# Designing an antibody Fv against Blastocystis dynein light chain

The target, dynein light chain from Blastocystis: MTETLQNEVLELAKTAMSLYSVEKDIAKHIKCQLDSLKGGVWHVVVGKEFGSYITHDRNCFIHFSIGDYSFLVFRIG

The starting antibody Fv: VH: QVKLQQSGAEFVKAGASVKLSCKTSGYNLNSEFIHWVKQSPGQGLEWIGEIFPGLDFTNYNQKFKGKATLTVDKSSSTAYMHLNSLTSEDSAVYYCTSDGGFIWSWGQGTTVTVSS VL: DIELTQSPLSLPVSLGDQASISCTSSQSLLSLSGLNLLHWYLQKPGQSPKLLIYTASKRASGVPDRFSGSGSGTDFTLKISRVEAADLGIYFCSQSLNFQTTFGGGTKLEIK

In silico complex, binder last:
Amino acid sequence: MTETLQNEVLELAKTAMSLYSVEKDIAKHIKCQLDSLKGGVWHVVVGKEFGSYITHDRNCFIHFSIGDYSFLVFRIG
Amino acid sequence: QVKLQQSGAEFVKAGASVKLSCKTSGYNLNSEFIHWVKQSPGQGLEWIGEIFPGLDFTNYNQKFKGKATLTVDKSSSTAYMHLNSLTSEDSAVYYCTSDGGFIWSWGQGTTVTVSS
Amino acid sequence: DIELTQSPLSLPVSLGDQASISCTSSQSLLSLSGLNLLHWYLQKPGQSPKLLIYTASKRASGVPDRFSGSGSGTDFTLKISRVEAADLGIYFCSQSLNFQTTFGGGTKLEIK
Repeated sequence: MTETLQNEVLELAKTAMSLYSVEKDIAKHIKCQLDSLKGGVWHVVVGKEFGSYITHDRNCFIHFSIGDYSFLVFRIG
Repeated sequence: QVKLQQSGAEFVKAGASVKLSCKTSGYNLNSEFIHWVKQSPGQGLEWIGEIFPGLDFTNYNQKFKGKATLTVDKSSSTAYMHLNSLTSEDSAVYYCTSDGGFIWSWGQGTTVTVSS
Repeated sequence: DIELTQSPLSLPVSLGDQASISCTSSQSLLSLSGLNLLHWYLQKPGQSPKLLIYTASKRASGVPDRFSGSGSGTDFTLKISRVEAADLGIYFCSQSLNFQTTFGGGTKLEIK
């Protein structure tokens, strides 16, 4: 993931956490913004602990935690 | 309960270097941004930079590139800031902060006094 | 660099007065999510800064409701409805847009 895209994803995550308290709503906000601003079909998982096994487009994947939440953000298509 | 404990006051000569420490507790270091802030005599605040250990990323205020270097020792949960080539203009209180959202928690500050 | 200008630099008040502090940004602080990334801090004498308001209008935990933040884009205001002795100190605005934090010059709230 490019540094610019990474920073945008991180800011979307921080702002979504400020707007919403339910993990699904946090994930929806990030996904909808990325779909609109960056194109493609983005997928977002937000939770505290989870396993994942996914396929994604090259350089369109990031996994990180901020505060109490973990984020999985990736694009397919 | 995030807690940041900073190292003690530093009295150093111009031209020397100093390494300030910030021991963190009460949270996962990989889920927090650690910022460093300079407070000059007479109250001005300047952001020096940040480190996000969870993605191995650092980001500096352009003014402090070449002056400050930010690192983290994850095993001791300690963040460090190295300041080189000190001048009297570097005499200030330096804060570390943690940021797990937009809610910053501040250390107590470390006073650096640079003598000519 | 996004510059923040605070007004006034010094604000003398009597206890129980209303107080209003302005912060003006050289650029819009509106994020991609539609939040304004403008924050307010209070630094009491001998203490580190303490967060009061984040994202323009949201109070930090434990902050009394006599503190309120408002504004959008480039113009922001912090209001204190009834000043108490514990409110005296220096108020800073800060912005965090695009991971490049800057601070305002500060406003000293002091007794007349």

The site spans a helical face of the target, including L10, E11, K14, T15 and S18, and a strand from I62 to I66 that leads into a loop at G67 and D68. Residues are numbered sequentially along each chain, and "heavy-chain" and "light-chain" always refer to the antibody. Every structure and outcome here is a computed prediction, with nothing measured experimentally. Each round mutates the parent sequence, meaning the best design so far.

## CDR-H3 and the light-chain loops at the helix

Round 1 makes heavy-chain F102H, which comes out behind in the prediction. The phenylalanine lies against target K14, T15 and S18, whereas histidine only grazes M17. Light-chain S33 also loses its hydrogen bonds to target T15 and H29. A smaller, more polar ring probably covers this stretch of helix less well.

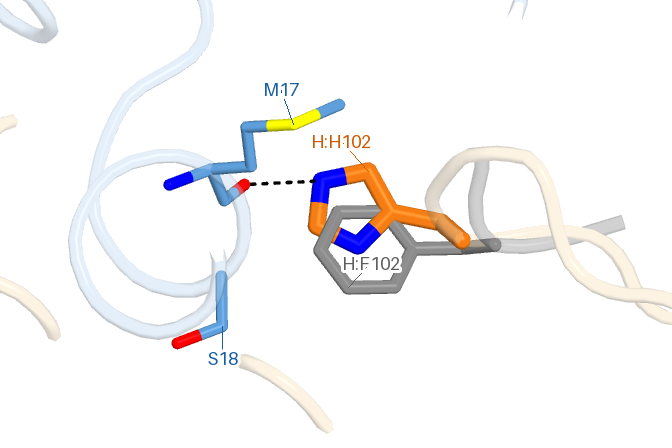
Heavy-chain F102H near target M17 and S18, with the old side chain gray, the new one orange and target residues blue. Here and below, any dashes link polar atoms that lie close in one sampled model; the text follows the consensus of the predictions, so the two can differ.

Round 2 combines heavy-chain D99E with light-chain N98G, for a large predicted loss. In the parent, D99 forms a salt bridge with target K14, and N98 makes a backbone hydrogen bond to target E11. The mutant cannot be placed reliably, and the two mutations cannot be separated here.

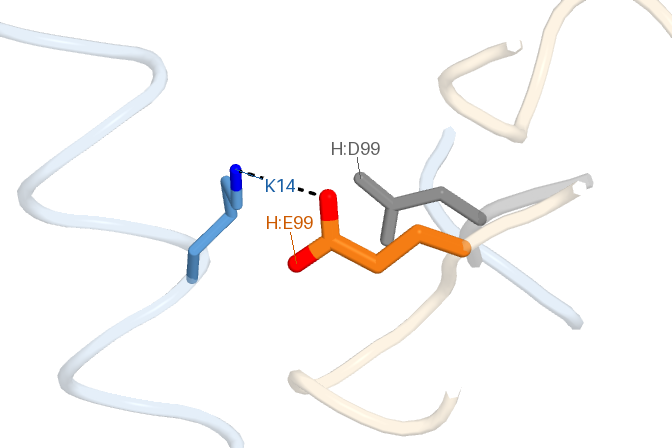
Heavy-chain D99E beside target K14.

In round 3, heavy-chain D99Y and G101D fall far behind in the prediction, again without a trustworthy pose. Tyrosine removes the charge that pairs with target K14, while aspartate adds bulk and charge where glycine just brushes target K14 and I66. Either could be responsible.

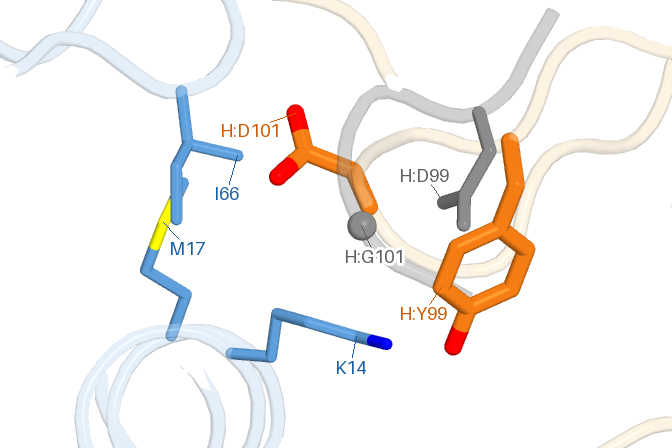
Heavy-chain G101D and D99Y with target K14, M17 and I66.

Round 4 pairs heavy-chain D99E with light-chain S31D, and the modelled interaction gets stronger. The longer glutamate keeps the salt bridge to target K14. Light-chain position 31, previously in faint contact, now hydrogen-bonds to target T15 as neighboring S33 gives up that bond, though the aspartate sits near the like charge of target E11. Both mutations enter the parent sequence. Since glutamate is accepted here, N98G becomes the likelier cause of the loss in round 2.

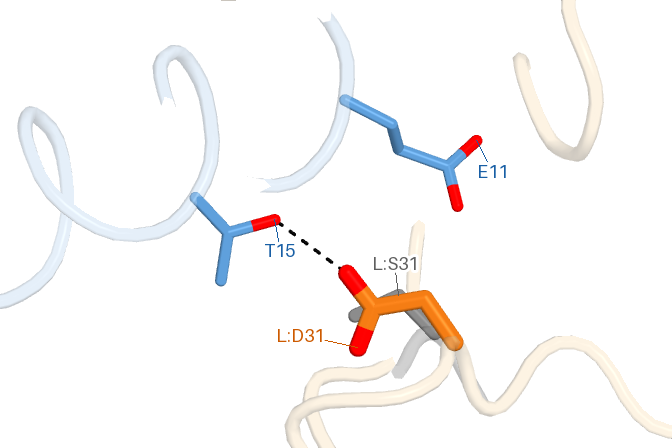
Light-chain S31D with target E11 and T15.

Round 5, light-chain L32F with F99S, gives a predicted loss. F32 retains the leucine's contacts with target E8 and L37 and adds L12. S99, however, hardly reaches target N7, where the phenylalanine covered N7, L10 and E11. Losing that aromatic surface plausibly outweighs the added contact.

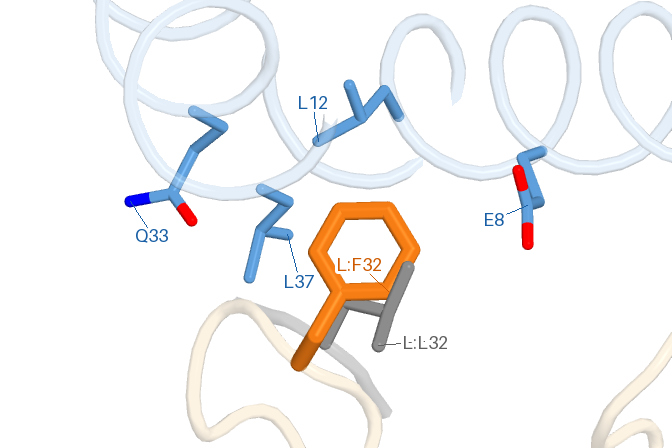
Light-chain L32F among target E8, L12, Q33 and L37.

With heavy-chain F102N and light-chain L37P in round 6, the modelled interaction gets much weaker. The original side chains rest on target K14 and E11 respectively, and neither replacement holds a contact. Hydrogen bonds from light-chain K58 and N98 vanish too. Lost nonpolar surface and a loop distorted by proline are both possible causes.

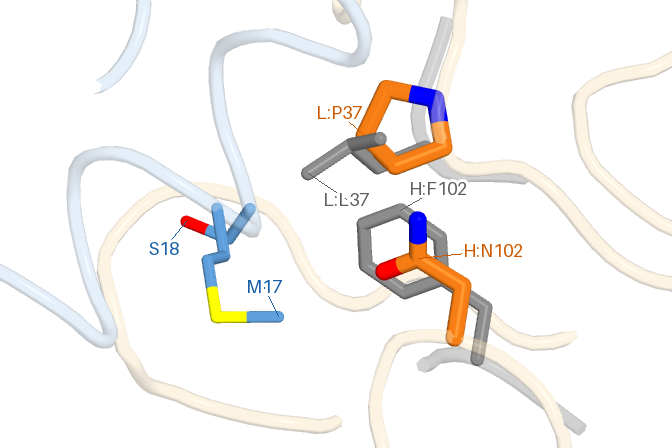
Heavy-chain F102N and light-chain L37P, with target M17 and S18.

## CDR-H2 and the flanks of the helix

Round 7 tests heavy-chain F52V alone and produces a large predicted loss. F52 only skims target L10, S65 and I66, yet the valine variant has no dependable pose. Such slight contacts do not explain the result; the ring may support the surrounding antibody loops.

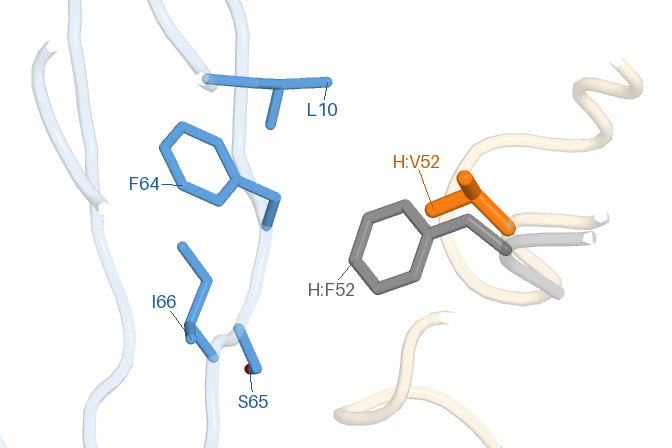
Heavy-chain F52V near target L10, F64, S65 and I66.

In round 8, light-chain L35V and K58L come out ahead in the prediction, and both are carried forward. Valine preserves the leucine's packing against target T15 and L19. Position 58 trades a hydrogen bond to the backbone of target S18 for packing against that residue. Compact nonpolar groups may suit this end of the helix, though neither mutation is isolated.

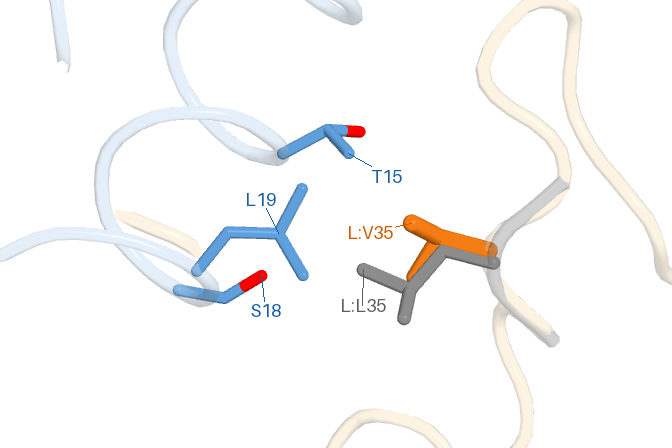
Light-chain L35V with target T15, S18 and L19.

Round 9 introduces heavy-chain E99P and light-chain F99Y, and the design drops far behind in the prediction. Proline gives up the salt bridge to target K14. The tyrosine keeps only target E11 from the phenylalanine's patch of N7, L10, E11 and K14. The pose shifts so that heavy-chain E50 pairs with target K14 but also approaches E11, another acid. This substitute bridge evidently does not compensate.

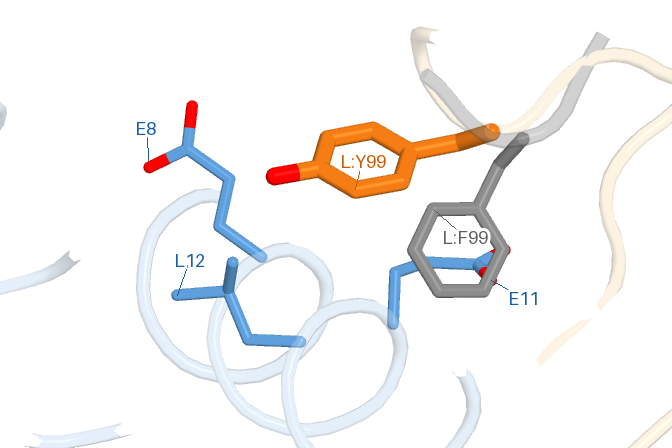
Light-chain F99Y with target E8, E11 and L12.

## Heavy-chain loops at the end of the strand

Round 10 makes heavy-chain G100I, a predicted gain that joins the parent sequence. Glycine scarcely contacts target I66 and G67, while isoleucine packs against both. Heavy-chain Y27 also settles onto target G67, and E99 adds packing to its bridge with target K14. The branched hydrophobic side chain appears to fill space that glycine left empty.

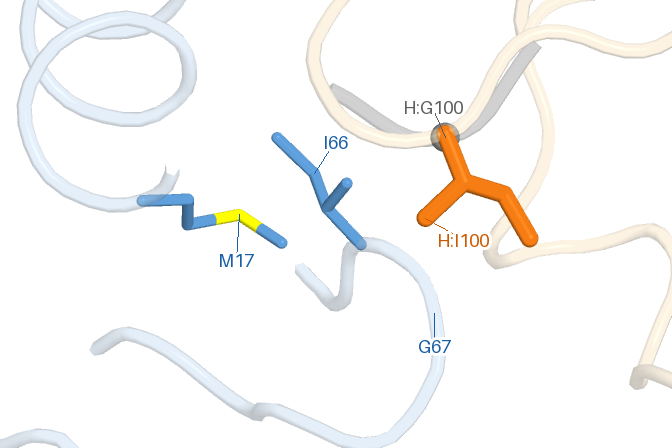
Heavy-chain G100I with target M17, I66 and G67.

Round 11 combines heavy-chain F33Y and light-chain T55Y, and the predicted loss is large. F33 spans target L10, K14 and I66, but Y33 retains only K14. Y55 turns a marginal contact with target S18 into packing and a hydrogen bond, while heavy-chain F102 loses target T15 and light-chain L37 loses target E11. A hydroxyl may fit poorly between the target's leucine and isoleucine, or the bulk at position 55 may displace nearby loops.

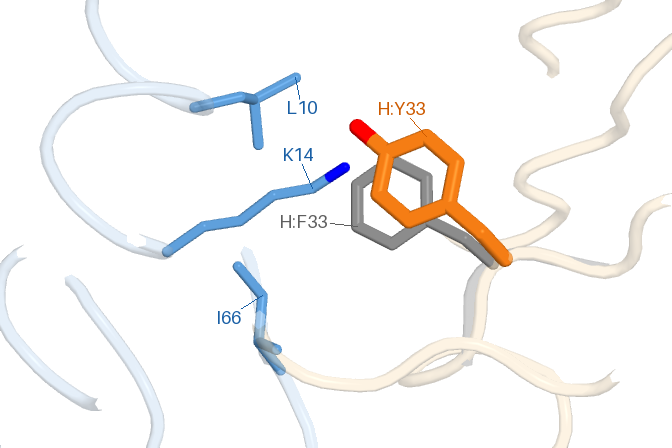
Heavy-chain F33Y with target L10, K14 and I66.

In round 12, heavy-chain Y27K and S31L make the modelled interaction weaker. Y27 lies on target G67 and D68, whereas lysine finds no lasting partner despite the nearby acid. L31 keeps the backbone-to-backbone hydrogen bond with target G67 but loses serine's additional bond to it and the packing on I66.

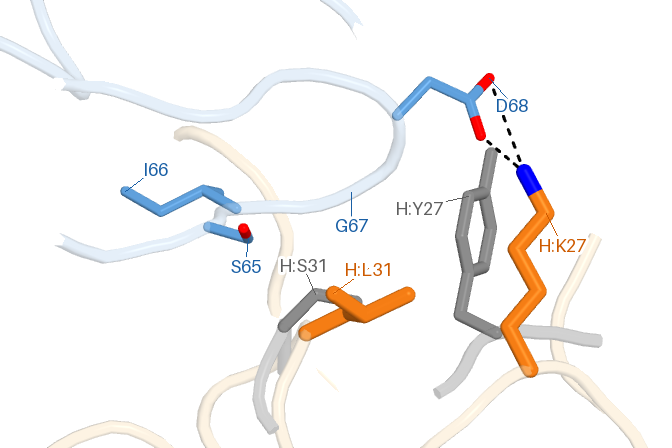
Heavy-chain S31L and Y27K along target S65, I66, G67 and D68.

## Around the rim and back to the center

Round 13, heavy-chain D56G with the light-chain reversion D31S, comes out level in the prediction, so the parent stays. Position 56 has no persistent contact in either form. Serine drops the hydrogen bond to target T15 but also removes the charge near E11, and these effects may cancel. This hints that D99E mattered more in round 4.

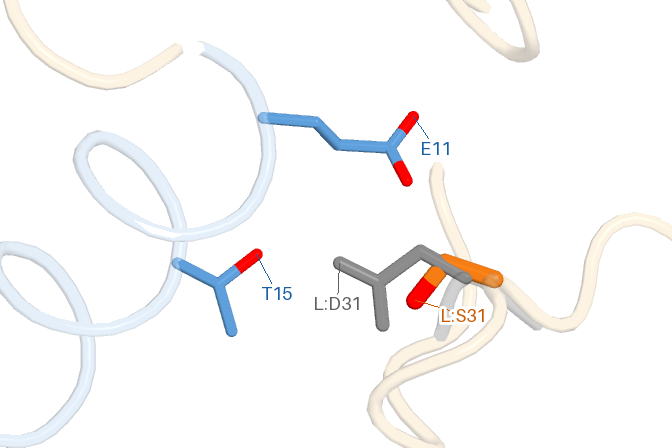
Light-chain D31S with target E11 and T15.

Round 14 tries heavy-chain S31K, which leaves the modelled interaction essentially unchanged and is not kept. Like leucine, lysine retains the backbone pairing with target G67 while losing the additional bond and the I66 contact. Heavy-chain Y27 gains a hydrogen bond to target D68. Serine therefore seems dispensable, which points toward Y27K as the costlier mutation in round 12.

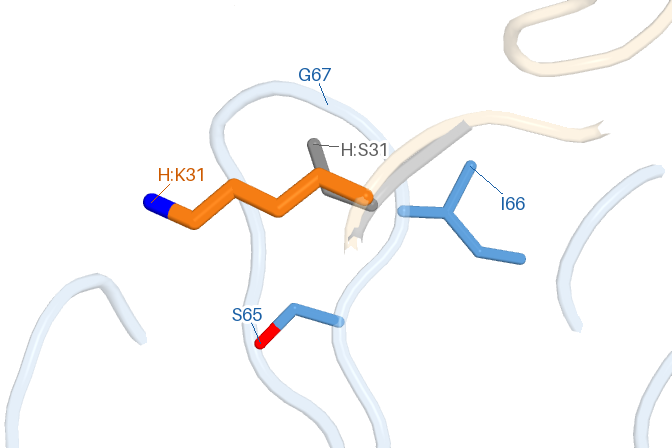
Heavy-chain S31K beside target S65, I66 and G67.

Heavy-chain G101S, in round 15, brings neither a predicted gain nor a loss, and glycine stays. Where glycine made only glancing contacts, serine hydrogen-bonds to the backbone of target K14 and touches M17. Meanwhile, heavy-chain E99 stops packing on that lysine. A small polar group appears to fit without net benefit.

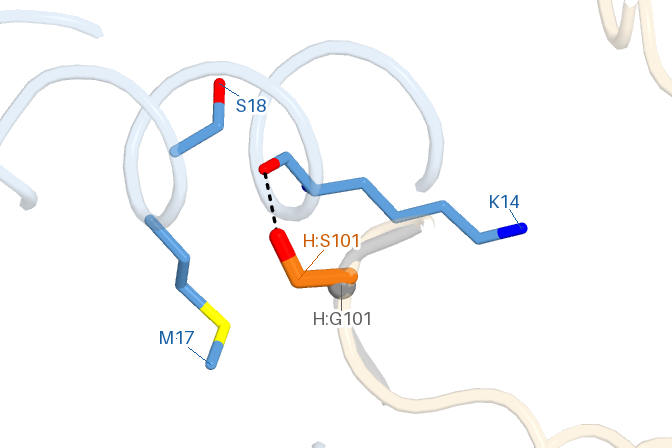
Heavy-chain G101S with target K14, M17 and S18.

Round 16 pairs heavy-chain F57K with light-chain L97V and roughly ties with the parent in the prediction, so neither is adopted. F57 only brushes target Q6 and N7, while lysine bridges to E3, hydrogen-bonds to N7 and packs on L10. Light-chain position 97 stays marginal at target E11. Heavy-chain L55 loses target Q6, and the new polar contacts may merely repay the cost of shedding water.

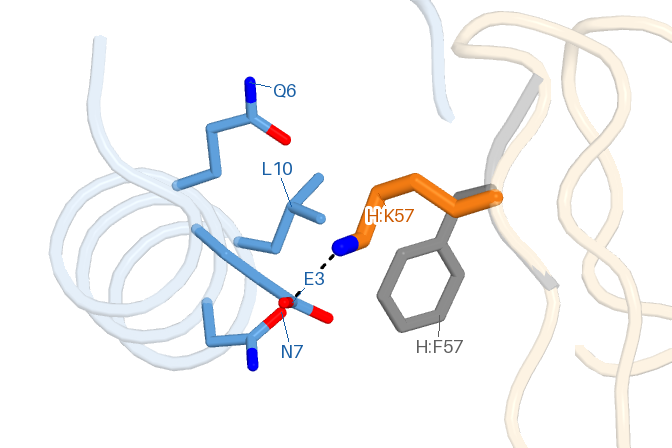
Heavy-chain F57K with target E3, Q6, N7 and L10.

In round 17, heavy-chain I100P and light-chain S96G make the modelled interaction far weaker. Isoleucine's packing on target I66 and G67 dwindles to light touches, while position 96 only grazes target E11 before and after. The loss is consistent with round 10, although proline and glycine could each also reshape a loop.

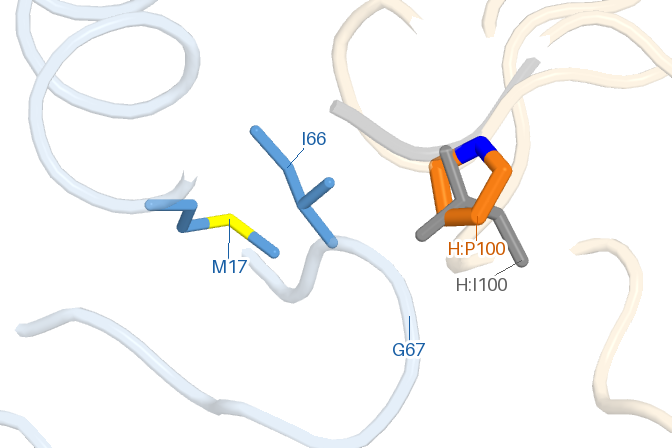
Heavy-chain I100P with target M17, I66 and G67.

## What the target asks of a binder

The best design is the parent sequence from round 10, carrying heavy-chain D99E and G100I and light-chain S31D, L35V and K58L. It comes out far ahead of the start in the prediction, with a confidently modelled interface.

Its sequence: VH: QVKLQQSGAEFVKAGASVKLSCKTSGYNLNSEFIHWVKQSPGQGLEWIGEIFPGLDFTNYNQKFKGKATLTVDKSSSTAYMHLNSLTSEDSAVYYCTSEIGFIWSWGQGTTVTVSS VL: DIELTQSPLSLPVSLGDQASISCTSSQSLLDLSGVNLLHWYLQKPGQSPKLLIYTASLRASGVPDRFSGSGSGTDFTLKISRVEAADLGIYFCSQSLNFQTTFGGGTKLEIK

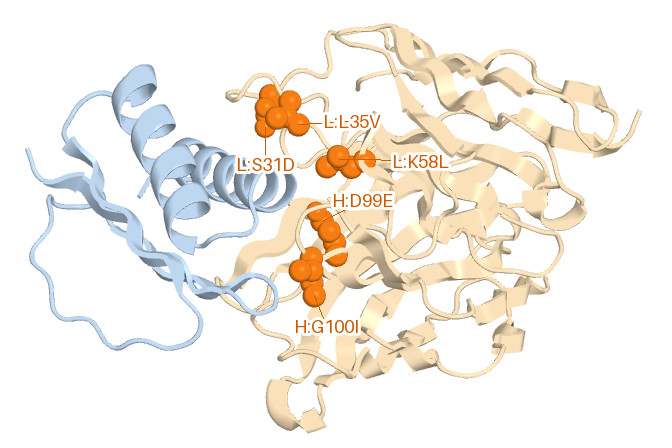
The final complex, with the target pale blue, the antibody pale orange and side chains that differ from the start as orange spheres.

The predictions favor an acid at heavy-chain 99 facing target K14, surrounded by phenylalanines at heavy-chain 33 and 102 and light-chain 99. They favor isoleucine at heavy-chain 100 against target I66 and G67, flanked by heavy-chain Y27 and a backbone hydrogen bond from heavy-chain 31. Nonpolar side chains at light-chain 35 and 58 suit the helix from T15 to L19, and heavy-chain F52 and light-chain L37 and N98 are best retained.

The predictions disfavor removing the central acid, shrinking the phenylalanines or making them more polar, and putting proline into the contact loops, although much of this evidence comes from paired mutations. Extra polar contacts from heavy-chain 57 or 101 bring no clear predicted gain.